The surface this nanobody covers on its target, an RloB-like protein from Lentzea, centres on a helix rich in glutamate and alanine, along with the loop and strand that follow it. Neighbouring helices add charged side chains around the edge.

The target sequence: MRPVVKVGSPAQLVRYAARVRENDRGGFDEYWCVVDVDEFDIHEAIAEAEAMGISLAVSNPCFEVWLILHFADCAAGISSPKAAAEKLRRHLPGYAKGTLDFALLAERVDKAVERAKALSPGNPSTDMWKLVEVVRKH

The starting nanobody: QVQLVESGGGLVQPGGSLRLSCAASGFTFSEYGINWYRQVPGQGLEWVTSIAKSGYIVYADSVKGRFTVSRDNPKSTVSLQMNSLKPEDTGVYYCMAHTLGLRPERHWGQGTQVTVSS

A model of the two together, with the target as the first chain:
């Protein structure tokens, strides 16, 4: 697995991933974009990704939903990324974007996957469990 | 056995038209998204267009308005109508079929040469 950090809208990230695949002639089995719903119309990005053969891991409203699920159930709607971060800080008081020690998550990943699968589509939800299952099969 | 075969390439003058076809066999065509790529001389592989199994279509900016992709699931074929061709459209055109999910697949054709030259 080769992670790349790119800033942009979900649709921009999908097109970027397709360009990377073009340049490496499909050297990886799968190409994934990790995206948030938050301020974007995610429906176009989903349709483009499907057409272009790019996989999406979508978190609604944001990636912090996935992090919260490592510690607790998260079924009540989340109004904003700020609200998600506040909920996460109940479990990780020092949490700030970019400062997370992922070793804290490793022992909890099985429960996070289980909780994510149990969520209905919408807010909150996350597809991160799908990407995690792909990575663990390798 | 999985097969994708492109056809319809050739030599054409600038401003001309060509219609490429991609014939598929050995898999359930309607479950796959189909892509067109081209290999431009001296450059890497460039994405041209994709058509999802749902029928949703995306074009590269360089071909939008000039190229039209379509699929015929009963006949297991995809067509690429190329109008207003330019010398920069010259290359080997490949179709590629893909699936998504936990067991993704990608299958490539052999390619067909398109040459746009005076």
């Amino acid at each position: 697995m080769r992670p790349v950090v790119k800033v942009g809208s979900p649709a921009q990230l999908v097109r970027y991933a397709a360009r990377v695949r073009e340049n490496d002639r499909g050297g990886f089995d799968e190409y994934w974009c990790v995206v948030d719903v938050d301020e974007f119309d995610i429906h176009e990005a989903i349709a483009e990704a499907e057409a272009m053969g790019i996989s999406l891991a979508v978190s609604n409203p944001c990636f912090e939903v996935w992090l919260i699920l490592h510690f607790a159930d998260c079924a009540a709607g989340i109004s904003s990324p700020k609200a998600a971060a506040e909920k996460l800080r109940r479990h990780l008081p020092g949490y700030a974007k970019g400062t997370l020690d992922f070793a804290l998550l490793a022992e909890r990943v099985d429960k996070a996957v289980e909780r994510a699968k149990a969520l209905s589509p919408g807010n909150p939800s996350t597809d991160m469990w799908k990407l995690v299952e792909v990575v663990r099969k390798h | 056995q999985v097969q994708l075969v492109e056809s319809g390439g050739g030599l054409v003058q600038p401003g001309g038209s060509l219609r490429l076809s991609c014939a598929a066999s050995g898999f359930t065509f309607s479950e796959y998204g189909i892509n067109w790529y081209r290999q431009v001389p001296g450059q890497g592989l460039e994405w041209v267009t994709s058509i999802a199994k749902s029928g949703y279509i995306v074009y590269a900016d360089s071909v939008k308005g000039r190229f039209t992709v379509s699929r015929d699931n009963p006949k297991s074929t995809v067509s690429l109508q190329m109008n207003s061709l330019k010398p920069e459209d010259t290359g080997v055109y490949y179709c590629m079929a893909h699936t998504l999910g936990l067991r993704p697949e990608r299958h490539w054709g052999q390619g067909t040469q398109v040459t746009v030259s005076s």

All structures and binding changes here are computed, and none is measured in the lab. Numbering runs sequentially along each chain, without an antibody numbering scheme.

At the start, the binder's CDR2 lies against target A47, E48, A51 and M52. Its CDR3 covers target E50, G53 and I54 and reaches D29 and E30, while framework residues Y37 and W47 meet target R21 and E22. Each candidate makes substitutions in the binder and is compared with the running best.

What does A52->G + Y56->W do to CDR2? Binder A52 rests on target A51, and Y56 lies against target A47 and E48. Computed binding goes up, and this becomes the running best. G52 only grazes the helix, while W56 spans target E44, A47, E48 and A51. The backbones of binder K53 and L102 gain hydrogen bonds to target E50 and K137, though Y37 and W47 lose theirs. A broader ring beside a smaller residue may fit the helix more closely, but neither substitution can be credited alone.

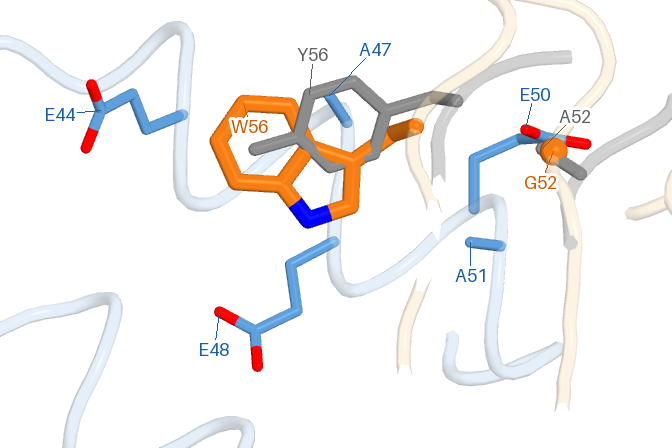
A52->G + Y56->W near target E44, A47, E48, E50 and A51, with old side chains gray, new ones orange and target residues blue. Only one of the repeated predictions is pictured each time, with dashes for its possible hydrogen bonds; some don't hold up in repeat predictions, and the text doesn't count them.

How does N35->K fare in CDR1? Binder N35 makes only faint contact with target A51. The substitution is predicted to be advantageous and is carried forward. K35 forms a salt bridge with target E22, lies against M52 and hydrogen-bonds to its backbone, and binder Y37 now bonds to E22 too. Lysine's reach and charge probably outweigh the cost of sitting near the positive target R21.

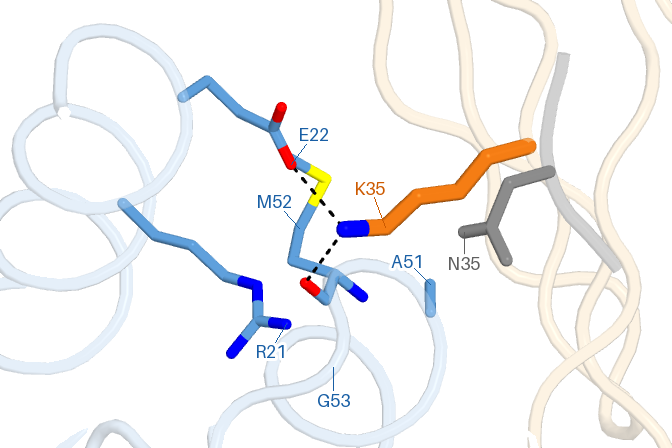
N35->K with target R21, E22, A51 and M52.

What about K35->N + H98->F? Binder K35 holds that salt bridge, and H98 in CDR3 hydrogen-bonds to the backbone of target A51. Predicted affinity decreases sharply, and the nanobody can no longer be placed with confidence. Asparagine cannot form the salt bridge, and phenylalanine's side chain cannot hydrogen-bond. Earlier designs docked with N35, so the reversion alone seems unlikely to explain the whole drop.

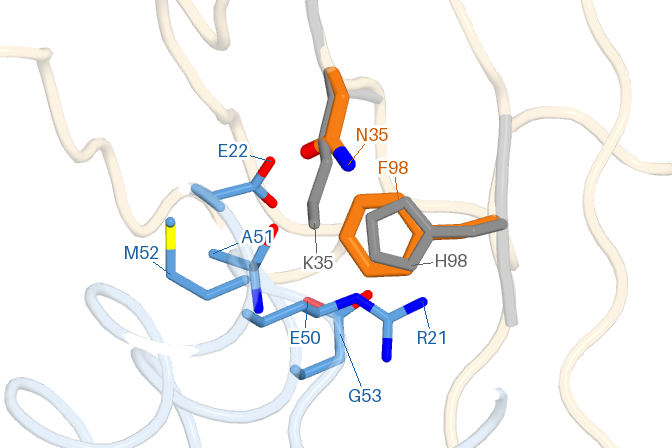
K35->N + H98->F overlaid on the earlier pose, with target R21, E22, A51 and M52.

Where does G33->R + L100->G lead? The backbone of binder G33 bonds to target E50, and L100 covers target E50, G53 and I54. The pair is expected to hurt badly, leaving no reliable pose. Arginine may be too large for this spot despite the nearby negative charge, and glycine gives up a hydrophobic contact. Either could be responsible.

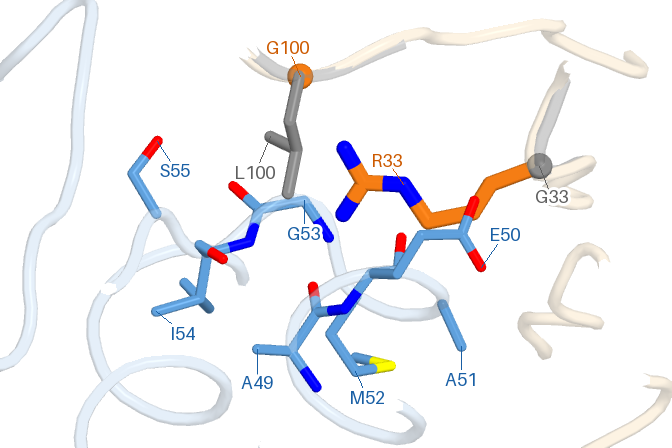
G33->R + L100->G overlaid on the earlier pose, with target E50, G53 and I54.

What happens with Y32->I? This CDR1 tyrosine just brushes target E50. Computed binding falls steeply, and no dependable binding mode emerges. So faint a contact does not explain the result, though the ring might help support the binder's own loops.

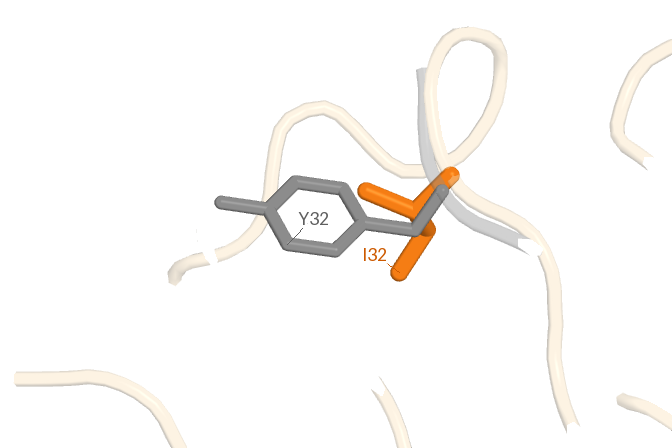
Y32->I overlaid on the earlier pose, with no target residue close enough to draw.

How does the helix receive S50->Y + G52->K? Binder S50 touches target A51 and bonds to its backbone, while G52 skims target E50 and A51. The combination is predicted to be severely damaging, with the nanobody's position left uncertain. Both new side chains are much larger, and there is probably little space where CDR2 faces the helix.

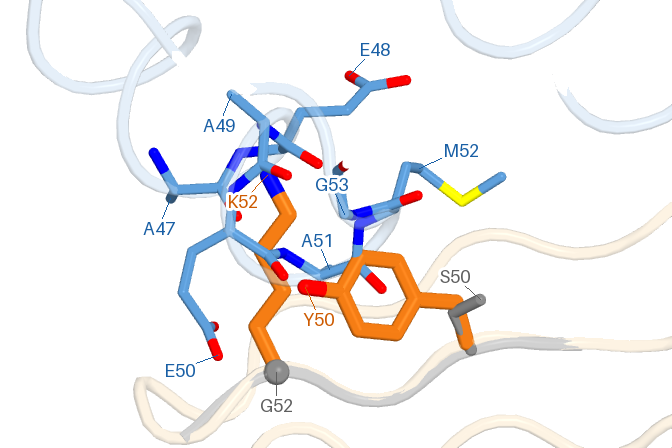
S50->Y + G52->K overlaid on the earlier pose, with target E50, A51 and M52.

And G52->H + W56->N? Binder G52 has only its light contacts, whereas W56 lies across target E44, A47 and E48. Predicted affinity decreases greatly, and the complex has no trustworthy arrangement. Histidine may crowd the helix, and asparagine offers far less surface than tryptophan, but their effects cannot be separated.

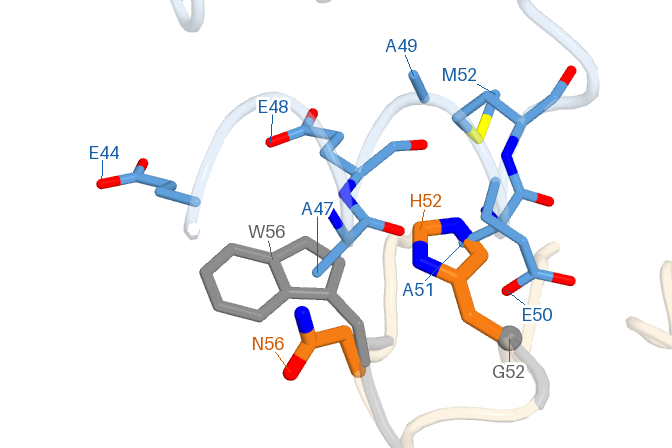
G52->H + W56->N overlaid on the earlier pose, with target E44, A47, E48 and A51.

What comes of S50->G + L100->I? Binder S50 has its hydrogen bond to the backbone of target A51, and L100 sits over target E50, G53 and I54. This pair is expected to help, and it takes over as the running best. G50 scarcely meets A51, while I100 keeps leucine's contacts and adds target S55. Binder G101 gains a backbone hydrogen bond to S55, and P104 settles against target E30, although binder G33 and K53 lose their bonds to E50. Together the substitutions seem to seat CDR3 better along the target's strand.

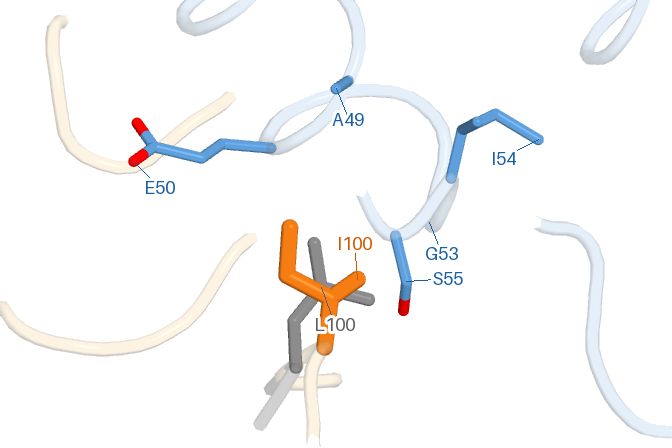
L100->I with target E50, G53, I54 and S55.

What is the effect of G33->Y + I51->W? Binder G33 is now only lightly in touch with target E50, as is I51 with target A51. Computed binding goes down a long way, and no convincing pose remains. Either large ring could clash with the helix or disturb the binder's own packing.

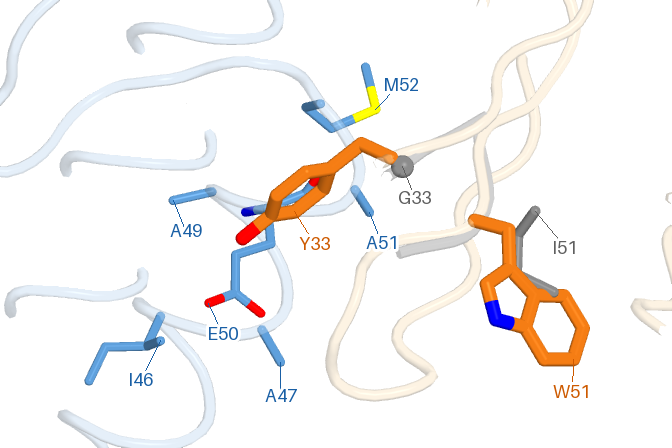
G33->Y + I51->W overlaid on the earlier pose, with target A47, E50 and A51.

How does G50->R play out? Binder G50 makes glancing contact with target A51. The substitution is predicted to be highly damaging, and the docking becomes unreliable. Size is the likely cause, despite the glutamates nearby: designs with serine or glycine here have docked, and those with tyrosine or arginine have not.

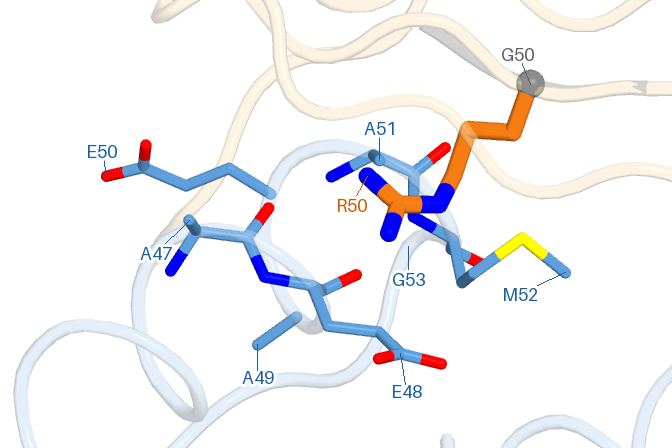
G50->R overlaid on the earlier pose, with target E48, E50, A51 and M52.

What follows from I51->M + S54->T? These CDR2 residues graze target A51 and A47, respectively. The pair is predicted to be tolerated, with about the same binding, and the running best stays. M51 still brushes target A51, and T54 brushes target E50. Modest changes at such marginal contacts probably leave the fit intact.

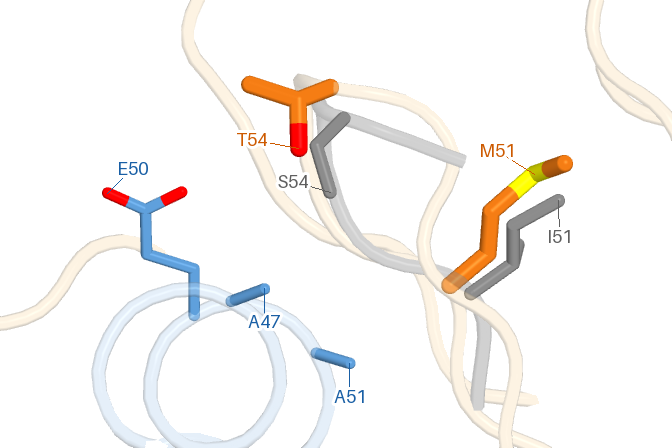
I51->M + S54->T with target A47, E50 and A51.

What does K53->G do? Binder K53 leans on target E50. Predicted affinity is essentially unchanged, and the substitution is not kept. The glycine makes no lasting contact with the target, while binder H98 picks up one with target M52. The lysine apparently contributes little, even beside an opposite charge.

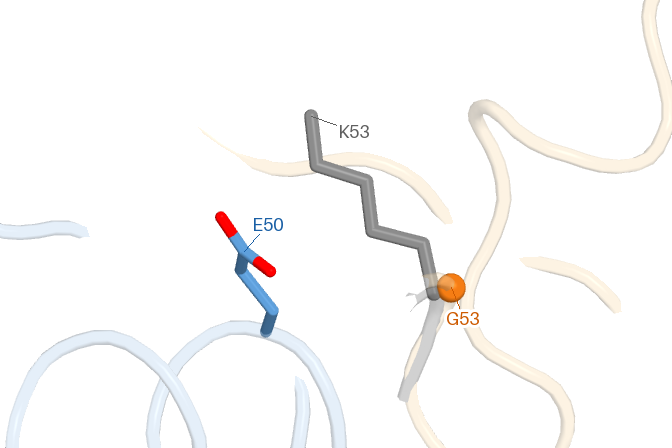
K53->G with target E50.

How about S54->M + R106->Y? Binder S54 skims target A47, and R106 in CDR3 sits near the like charge of target R21. These substitutions are expected to hurt considerably, and the nanobody finds no assured position. The contacts offer no clear reason, since removing a repulsion would ordinarily be favorable. Either new side chain may fit poorly.

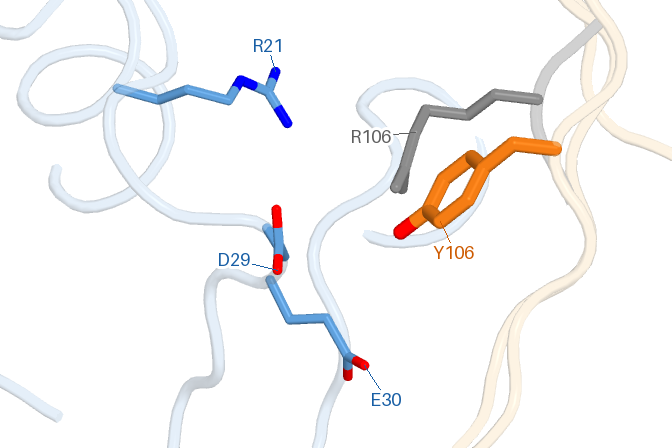
R106->Y with target R21, D29 and E30.

What results from S54->T + G101->F? Binder S54 hardly contacts target A47, and G101 bonds through its backbone to target S55. Predicted affinity drops heavily, with no credible pose. T54 was tolerated alongside M51, which makes phenylalanine the likelier cause. CDR3 may need glycine's small size or flexibility to approach the strand.

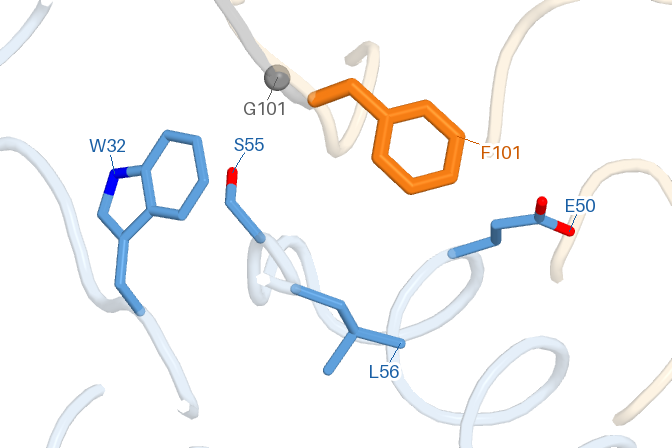
G101->F overlaid on the earlier pose, with target W32, E50, S55 and L56.

Where does G33->V + W56->F leave things? Binder G33 grazes target E50, while W56 covers target E44, A47 and E48 and now hydrogen-bonds to E48. Computed binding goes down drastically, and the placement is again uncertain. Phenylalanine is smaller than tryptophan and lacks its hydrogen-bond donor, and valine may crowd position 33. Every replacement of G33 has fared poorly, though always with a second substitution present.

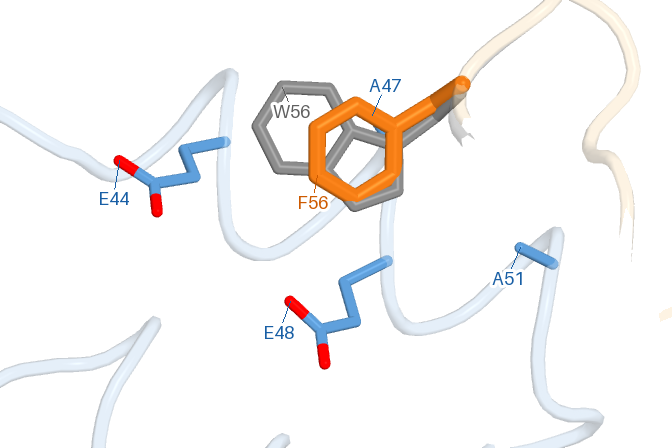
W56->F overlaid on the earlier pose, with target E44, A47, E48 and A51.

The best design overall carries N35->K + S50->G + A52->G + Y56->W + L100->I. Its predicted binding is far better than that of the starting nanobody, and its interface is modelled with confidence.

The final sequence: QVQLVESGGGLVQPGGSLRLSCAASGFTFSEYGIKWYRQVPGQGLEWVTGIGKSGWIVYADSVKGRFTVSRDNPKSTVSLQMNSLKPEDTGVYYCMAHTIGLRPERHWGQGTQVTVSS

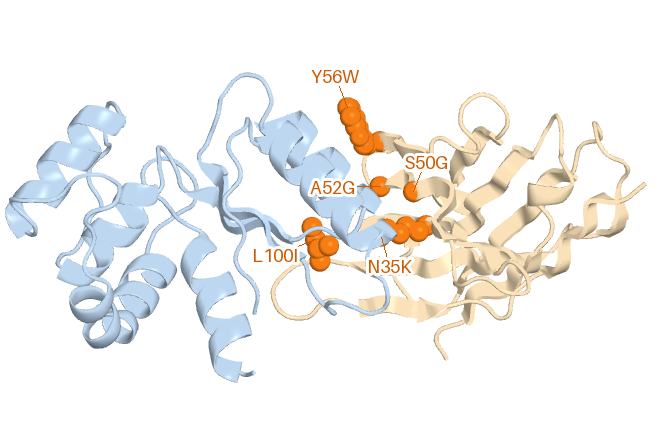
The final complex, with the target pale blue, the binder pale orange and side chains that differ from the start as orange spheres.

For this target, the predictions favor a binder that lies close to the central helix and grips on both sides of it. At binder position 35, that means a lysine reaching target E22 and the backbone of M52, the only gain traced to a single substitution. Binder Y37, W47 and V58 fill out the contacts with target E22, M52 and E48. Position 56 suits a broad aromatic that can hydrogen-bond, with tryptophan covering target E44, A47 and E48. In CDR3, the favored arrangement has H98 bonding to the backbone of target A51, a branched hydrophobic residue at 100 over target G53 and I54, and G101 against target S55. Binder L102 and P104 extend the contact to target W129, K130 and E30.

The predictions also favor glycine at binder positions 33, 50, 52 and 101, so bulk there is best avoided, although only position 50 was tested alone. Nearby glutamates are not reason enough to add a long positive side chain. Binder Y32 is worth keeping despite its slight contact, while position 53 can lose its side chain, and 51 and 54 accept conservative substitutions, with little change in computed binding.